Our starting design was a 78-residue helical minibinder, set against a winged helix-turn-helix transcriptional regulator from Elioraea.

The target sequence: MDVSTLDAQAEAAAALLKSLANPVRLKILCALVEGERSVGALAERAGVRETVVSQHLMRLRAEGLVKNRRVATTVYYAITEGPALGVLEALHEAFCRPEQAPRR

The starting binder: MNSAEYYYEKAREMYEKLKELGYAKQVEKIFKAMLKLVKTIIEEGGIEFDEEVEKAVREEFYEAFYEILKELLEALQS

The binder lay with its second and third helices against the target. Its second helix covered the target's A13, L16 and L17, along with a stretch from P83 to A94. Its third ran from the target's L6 past K18 to F95. The contact was largely hydrophobic, with salt bridges from binder K29 to target E93 and from binder E63 to target K18.

Every structure and outcome here was computed, and none was checked by experiment. Each round made one substitution in the best design so far, which I'll call the template.

## Round 1: position 30

We began with I to V at position 30, in the second helix, where isoleucine rested on the target's A90 and L91. The valine form was predicted to perform worse than the template. It kept both neighbours, but with one carbon fewer it probably filled the space less snugly.

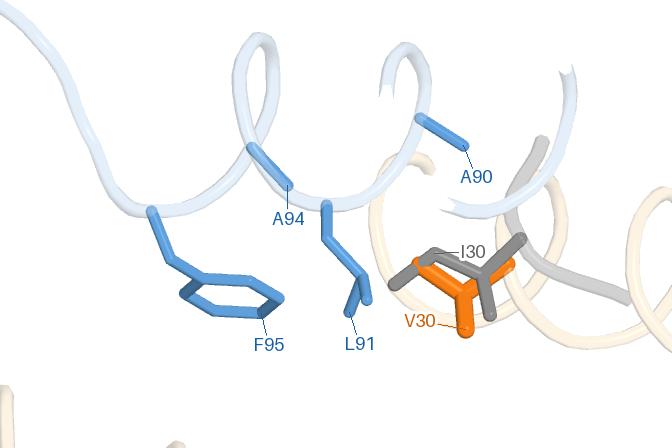
I to V at position 30 near target A90, L91, A94 and F95, with the old side chain gray, the new one orange and target residues blue. The close-ups each come from a single predicted structure, whose polar contacts are dashed; the discussion ignores those that don't recur across predictions.

## Round 2: position 63

Next came E to Y at position 63, in the third helix, where glutamate lay against the target's K18 and paired with its charge. The model suggested lower affinity. Tyrosine still leaned on K18 but made no polar bond to it, which may explain the loss.

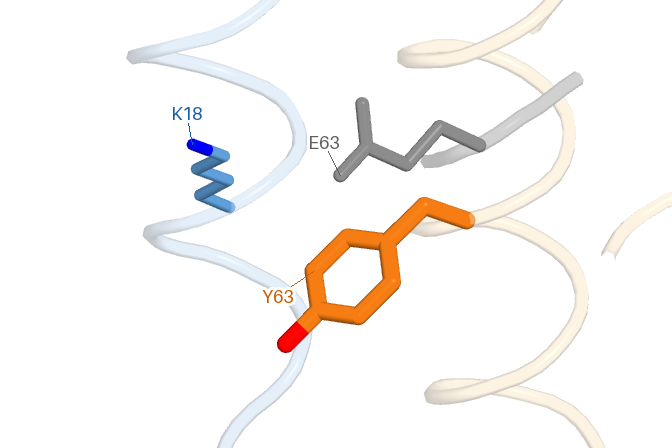
E to Y at position 63, beside target K18.

## Round 3: position 26

Here we had Q to W at position 26, a second-helix residue touching the target's A94. The predicted interface was far worse. Tryptophan added contacts with the target's A101 and P102, and binder Y23 hydrogen-bonded to the P102 backbone, while binder V38 lost target A13. Perhaps the bulky ring disturbed the fit; extra contacts were no guarantee of improvement.

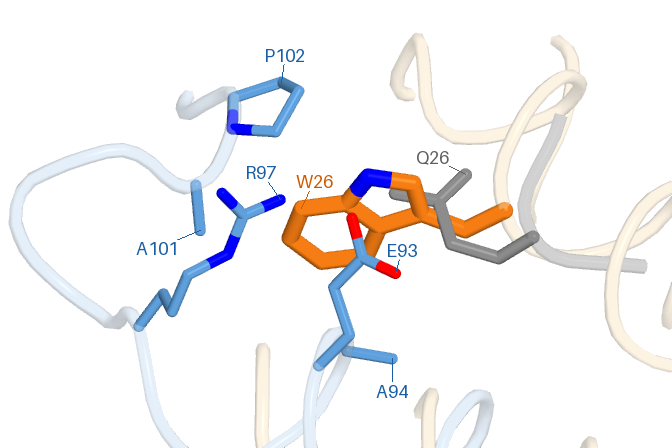
Q to W at position 26, with target E93, A94, R97, A101 and P102.

## Round 4: position 42

The substitution was I to M at position 42, where the second helix met the target's Q9. According to the model, binding decreased. Methionine reached target A10 as well as Q9, so the contacts don't explain the drop, though a more flexible chain can cost more to hold still.

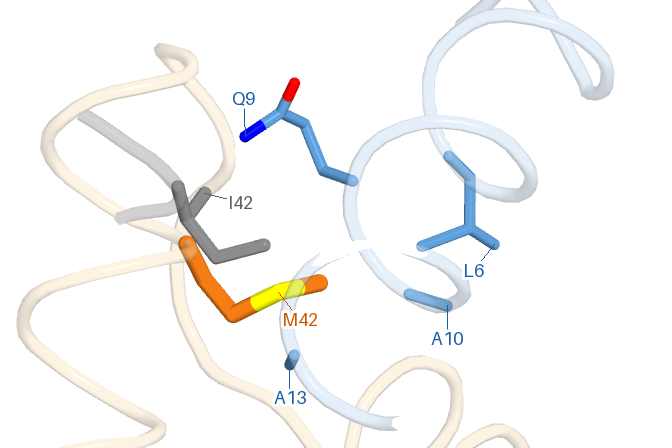
I to M at position 42, with target L6, Q9, A10 and A13.

## Round 5: position 38

Then came V to E at position 38, whose valine sat on the target's A13 and L17. This form was predicted to perform far worse, and the model could not place it with confidence. Pressing a charge against that nonpolar surface was presumably costly.

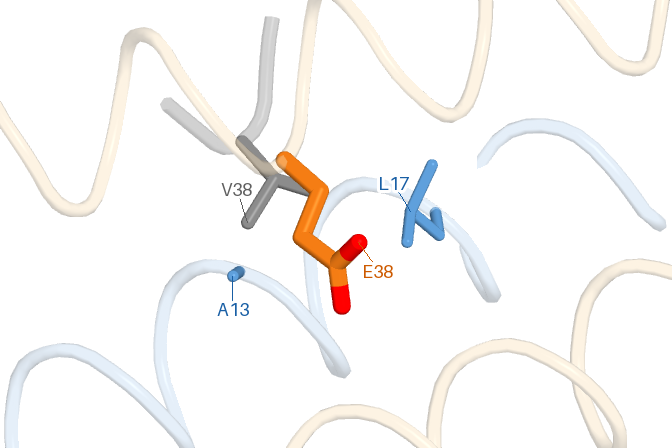
V to E at position 38, near target A13 and L17.

## Round 6: position 61

In the third helix we had F to R at position 61, where the ring touched the target's L17. The model suggested much lower affinity and found no reliable binding arrangement. Arginine likely suited the leucine poorly, and may also have upset the packing between the binder's own helices.

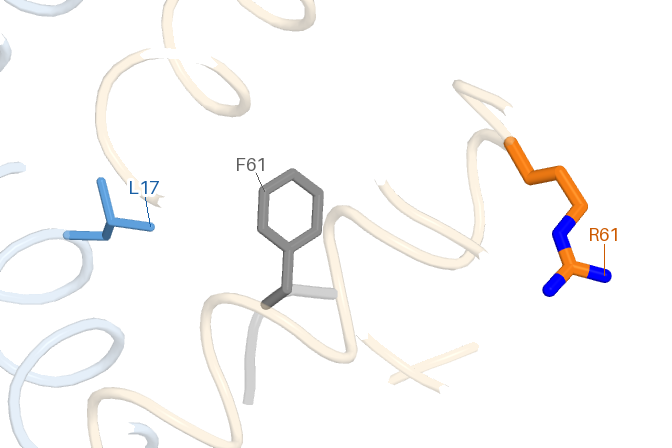
F to R at position 61 near target L17, with the variant laid onto the earlier design's pose.

## Round 7: position 63

This round tried E to I at position 63, replacing the salt-bridge partner of target K18. The modelled interface was worse than the template's. Isoleucine held no consistent contact with the target, apparently leaving the lysine without a partner here.

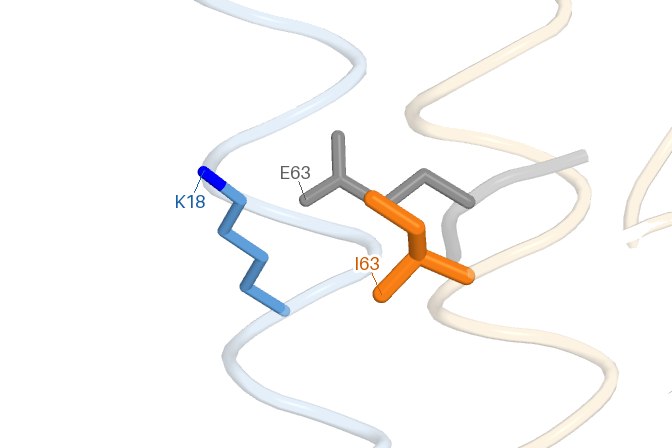
E to I at position 63, beside target K18.

## Round 8: position 30

We returned to the residue lying on target A90 and L91, with I to T at position 30. Modelled binding fell sharply. Threonine kept only L91. It is about the size of valine but carries a hydroxyl, so polarity probably added to the penalty for shrinking.

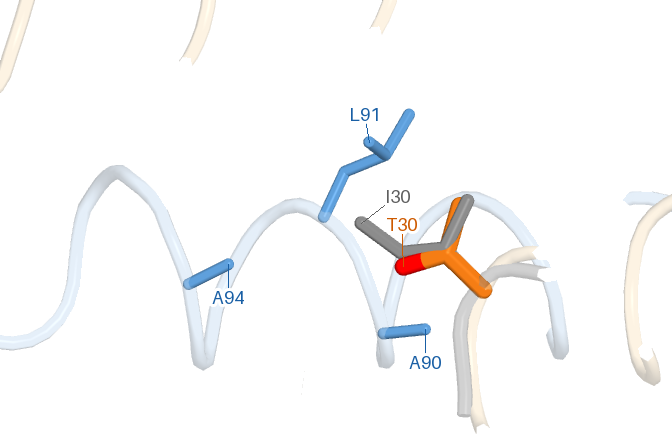
I to T at position 30, with target A90, L91 and A94.

## Round 9: position 29

Next was K to M at position 29, the second-helix lysine paired with the target's E93. The methionine form was predicted to perform worse. It only grazed target A90, which seems to have been poor compensation for the salt bridge.

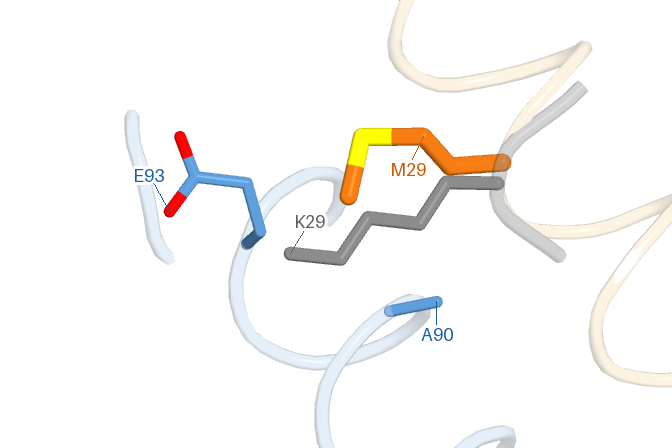
K to M at position 29, with target A90 and E93.

## Round 10: position 72

Late in the third helix came L to Y at position 72, where leucine nestled against the target's A94 and F95. The model suggested far lower affinity. Tyrosine touched the same residues, so the contacts leave this unexplained; its larger, stiffer ring may have fitted badly. The starting design remained the template.

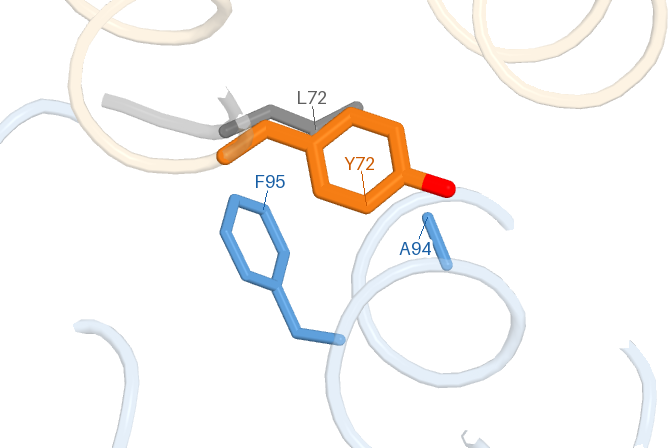
L to Y at position 72, with target A94 and F95.

## Round 11: position 37

Now take L to Y at position 37, in the second helix, surrounded by the target's L16, L17, P83, A84 and V87. The predicted interface was better, and this design became the template. Tyrosine kept all those neighbours and added target A13, which binder V38 gave up. The ring probably filled this broad hydrophobic site more completely.

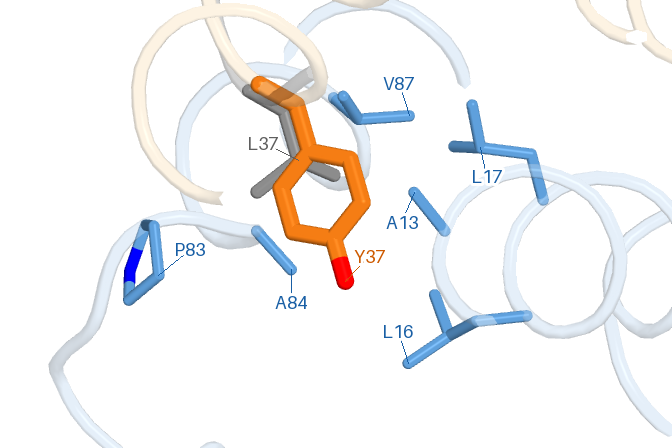
L to Y at position 37, with target A13, L16, L17, P83, A84 and V87.

## Round 12: position 64

With Y37 in place, we had A to L at position 64, a third-helix alanine against the target's K18. According to the model, binding dropped steeply. Leucine touched target A14, L17 and K18, and the backbone of binder I41 gained a hydrogen bond to target Q9. But binder V53, V57 and E63 lost their packing on target L6, A10 and K18, respectively, as though leucine had wedged the helix away.

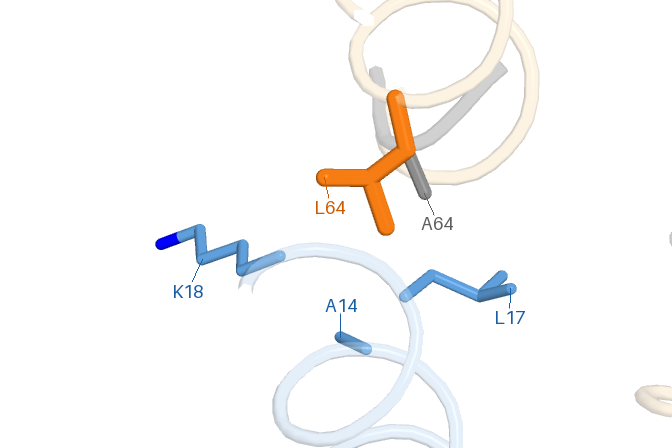
A to L at position 64, with target A14, L17 and K18.

## Round 13: position 37

Then came Y to W at position 37, where tyrosine spanned the target's A13, L16, L17, P83, A84 and V87. The tryptophan form was predicted to perform far worse than the template. It reached target L20 and L65 but lost A13. The site apparently had room for one ring, while the fused pair sat awkwardly.

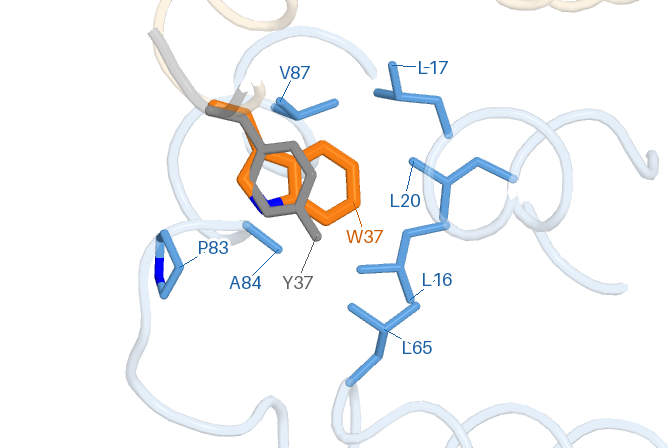
Y to W at position 37, with target L16, L17, L20, L65, P83, A84 and V87.

## Round 14: position 63

This substitution was E to R at position 63, where glutamate still paired with target K18. The model suggested much lower affinity. Arginine put a positive charge next to the lysine, probably turning attraction into repulsion.

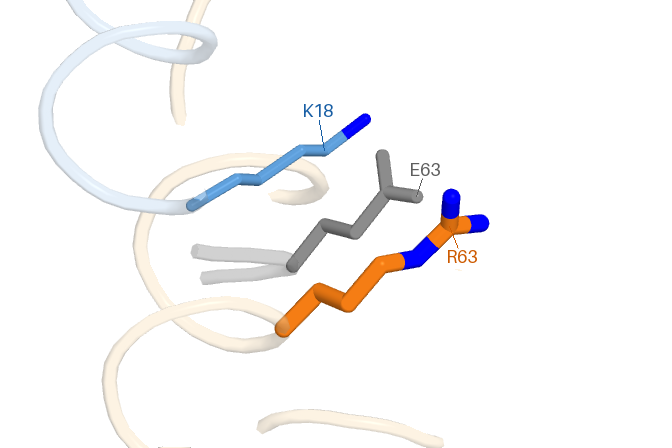
E to R at position 63, beside target K18.

## Round 15: position 63

At the same salt bridge to target K18, we had E to S at position 63. The predicted interface improved, and S63 joined Y37 in the template. Serine hydrogen-bonded to K18, and binder A64 gained contact with target A14. So the salt bridge was dispensable. A small polar partner may have satisfied the lysine while letting the helix settle closer, a combination that tyrosine, isoleucine and arginine did not offer.

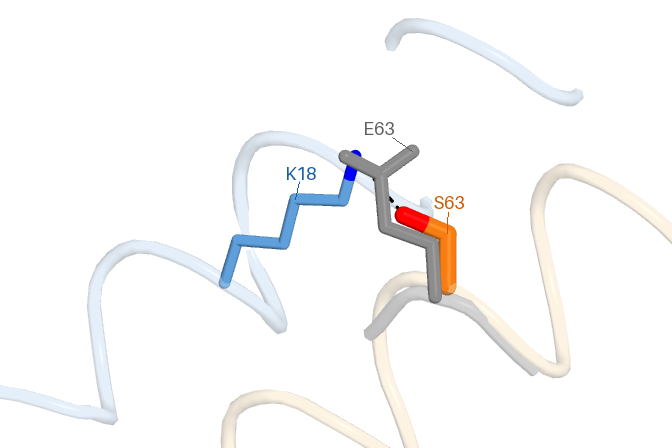
E to S at position 63, beside target K18.

## Round 16: position 60

Next was E to Y at position 60, a third-helix glutamate touching the target's A10 and the like-charged E11. Modelled binding was essentially unaffected, so the template stood. Tyrosine kept both contacts, removed the charge clash, and packed against and hydrogen-bonded to target D7. However, binder I41, A64 and I68 lost target P83, K18 and L17, respectively, perhaps cancelling the gains.

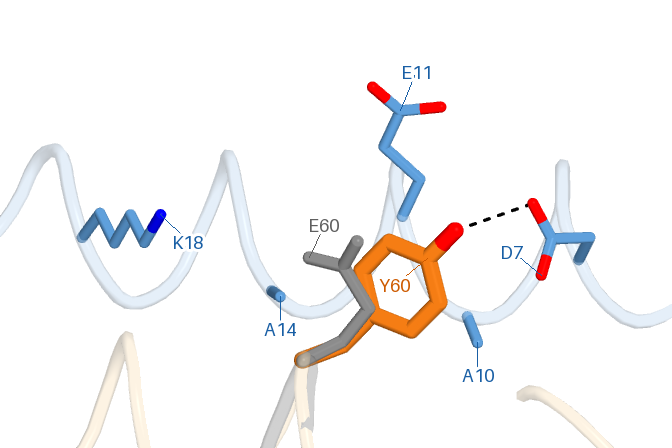
E to Y at position 60, with target D7, A10, E11, A14 and K18.

## Round 17: position 75

Near the end of the third helix came A to F at position 75, next to the target's F95. This form was predicted to perform on a par with the template and was not kept. The ring found no partner beyond F95, and binder I41 lost target P83, so the added bulk seemed to buy little.

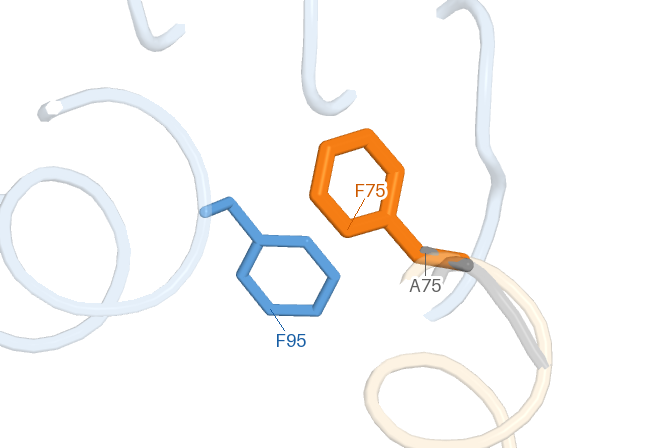
A to F at position 75, beside target F95.

## Round 18: position 67

Here we had E to D at position 67, where the third helix leaned on the target's K18. The model left affinity about where it was, and E67 stayed. Aspartate formed a salt bridge with K18, possibly offset by binder V57, E60 and A64 losing target L6, A10 and A14, respectively.

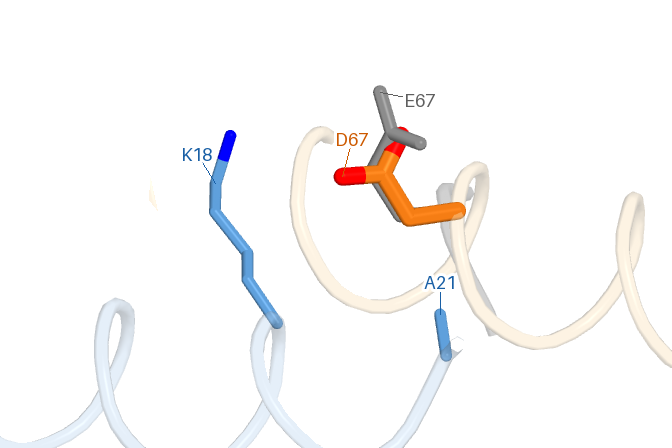
E to D at position 67, with target K18 and A21.

## Round 19: position 26

This round tried Q to H at position 26, where glutamine touched the target's A94. The predicted interface was roughly equal, and the template was unchanged. Histidine kept A94, while binder K29 lost its packing against target E93. The spot seemed to tolerate a modest ring, in contrast to tryptophan.

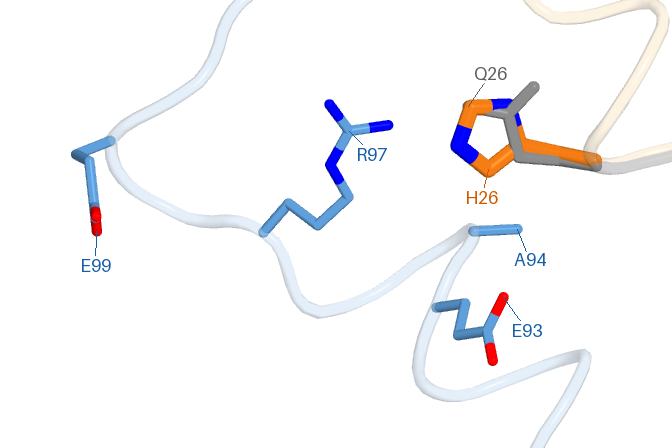
Q to H at position 26, with target E93, A94, R97 and E99.

## What the predictions favored

The best design came from round 15 and carried two substitutions, L to Y at position 37 and E to S at position 63. Its interface was confidently modelled and predicted to be far better than the starting one.

The final binder: MNSAEYYYEKAREMYEKLKELGYAKQVEKIFKAMLKYVKTIIEEGGIEFDEEVEKAVREEFYSAFYEILKELLEALQS

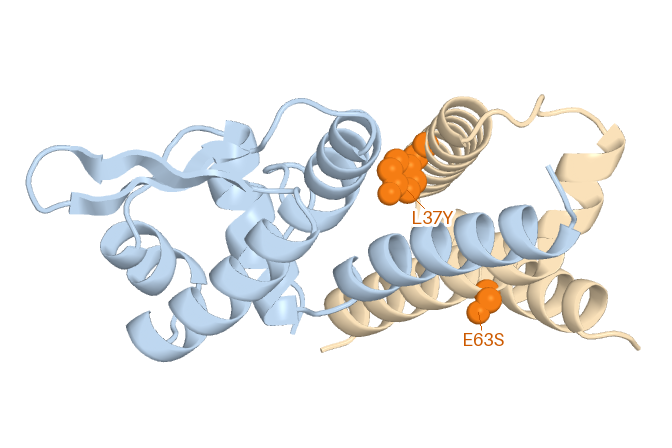
The whole final complex, with the target pale blue, the binder pale orange and the side chains that differ from the start as orange spheres.

So what did this target want? Above all, the predictions favored a well-fitted hydrophobic centre. At binder position 37, facing target A13, L16, L17, P83, A84 and V87, tyrosine beat both leucine and tryptophan. They also favored isoleucine at binder position 30 against target A90 and L91, leucine at 72 against target A94 and F95, isoleucine over methionine at 42, and a small alanine at 64.

Around that centre, they favored polar partners for the target's charges: lysine at binder position 29 for E93, and serine at 63 for K18. Binder positions 60, 67 and 75 tolerated the substitutions tried, as did 26 with histidine.

They disfavored charges at binder positions 38 and 61, a smaller or polar residue at 30, a positive or bulky nonpolar one at 63, and excess bulk at 26, 37, 64 and 72. In these models, a new contact was worth having only when the rest of the interface still fitted.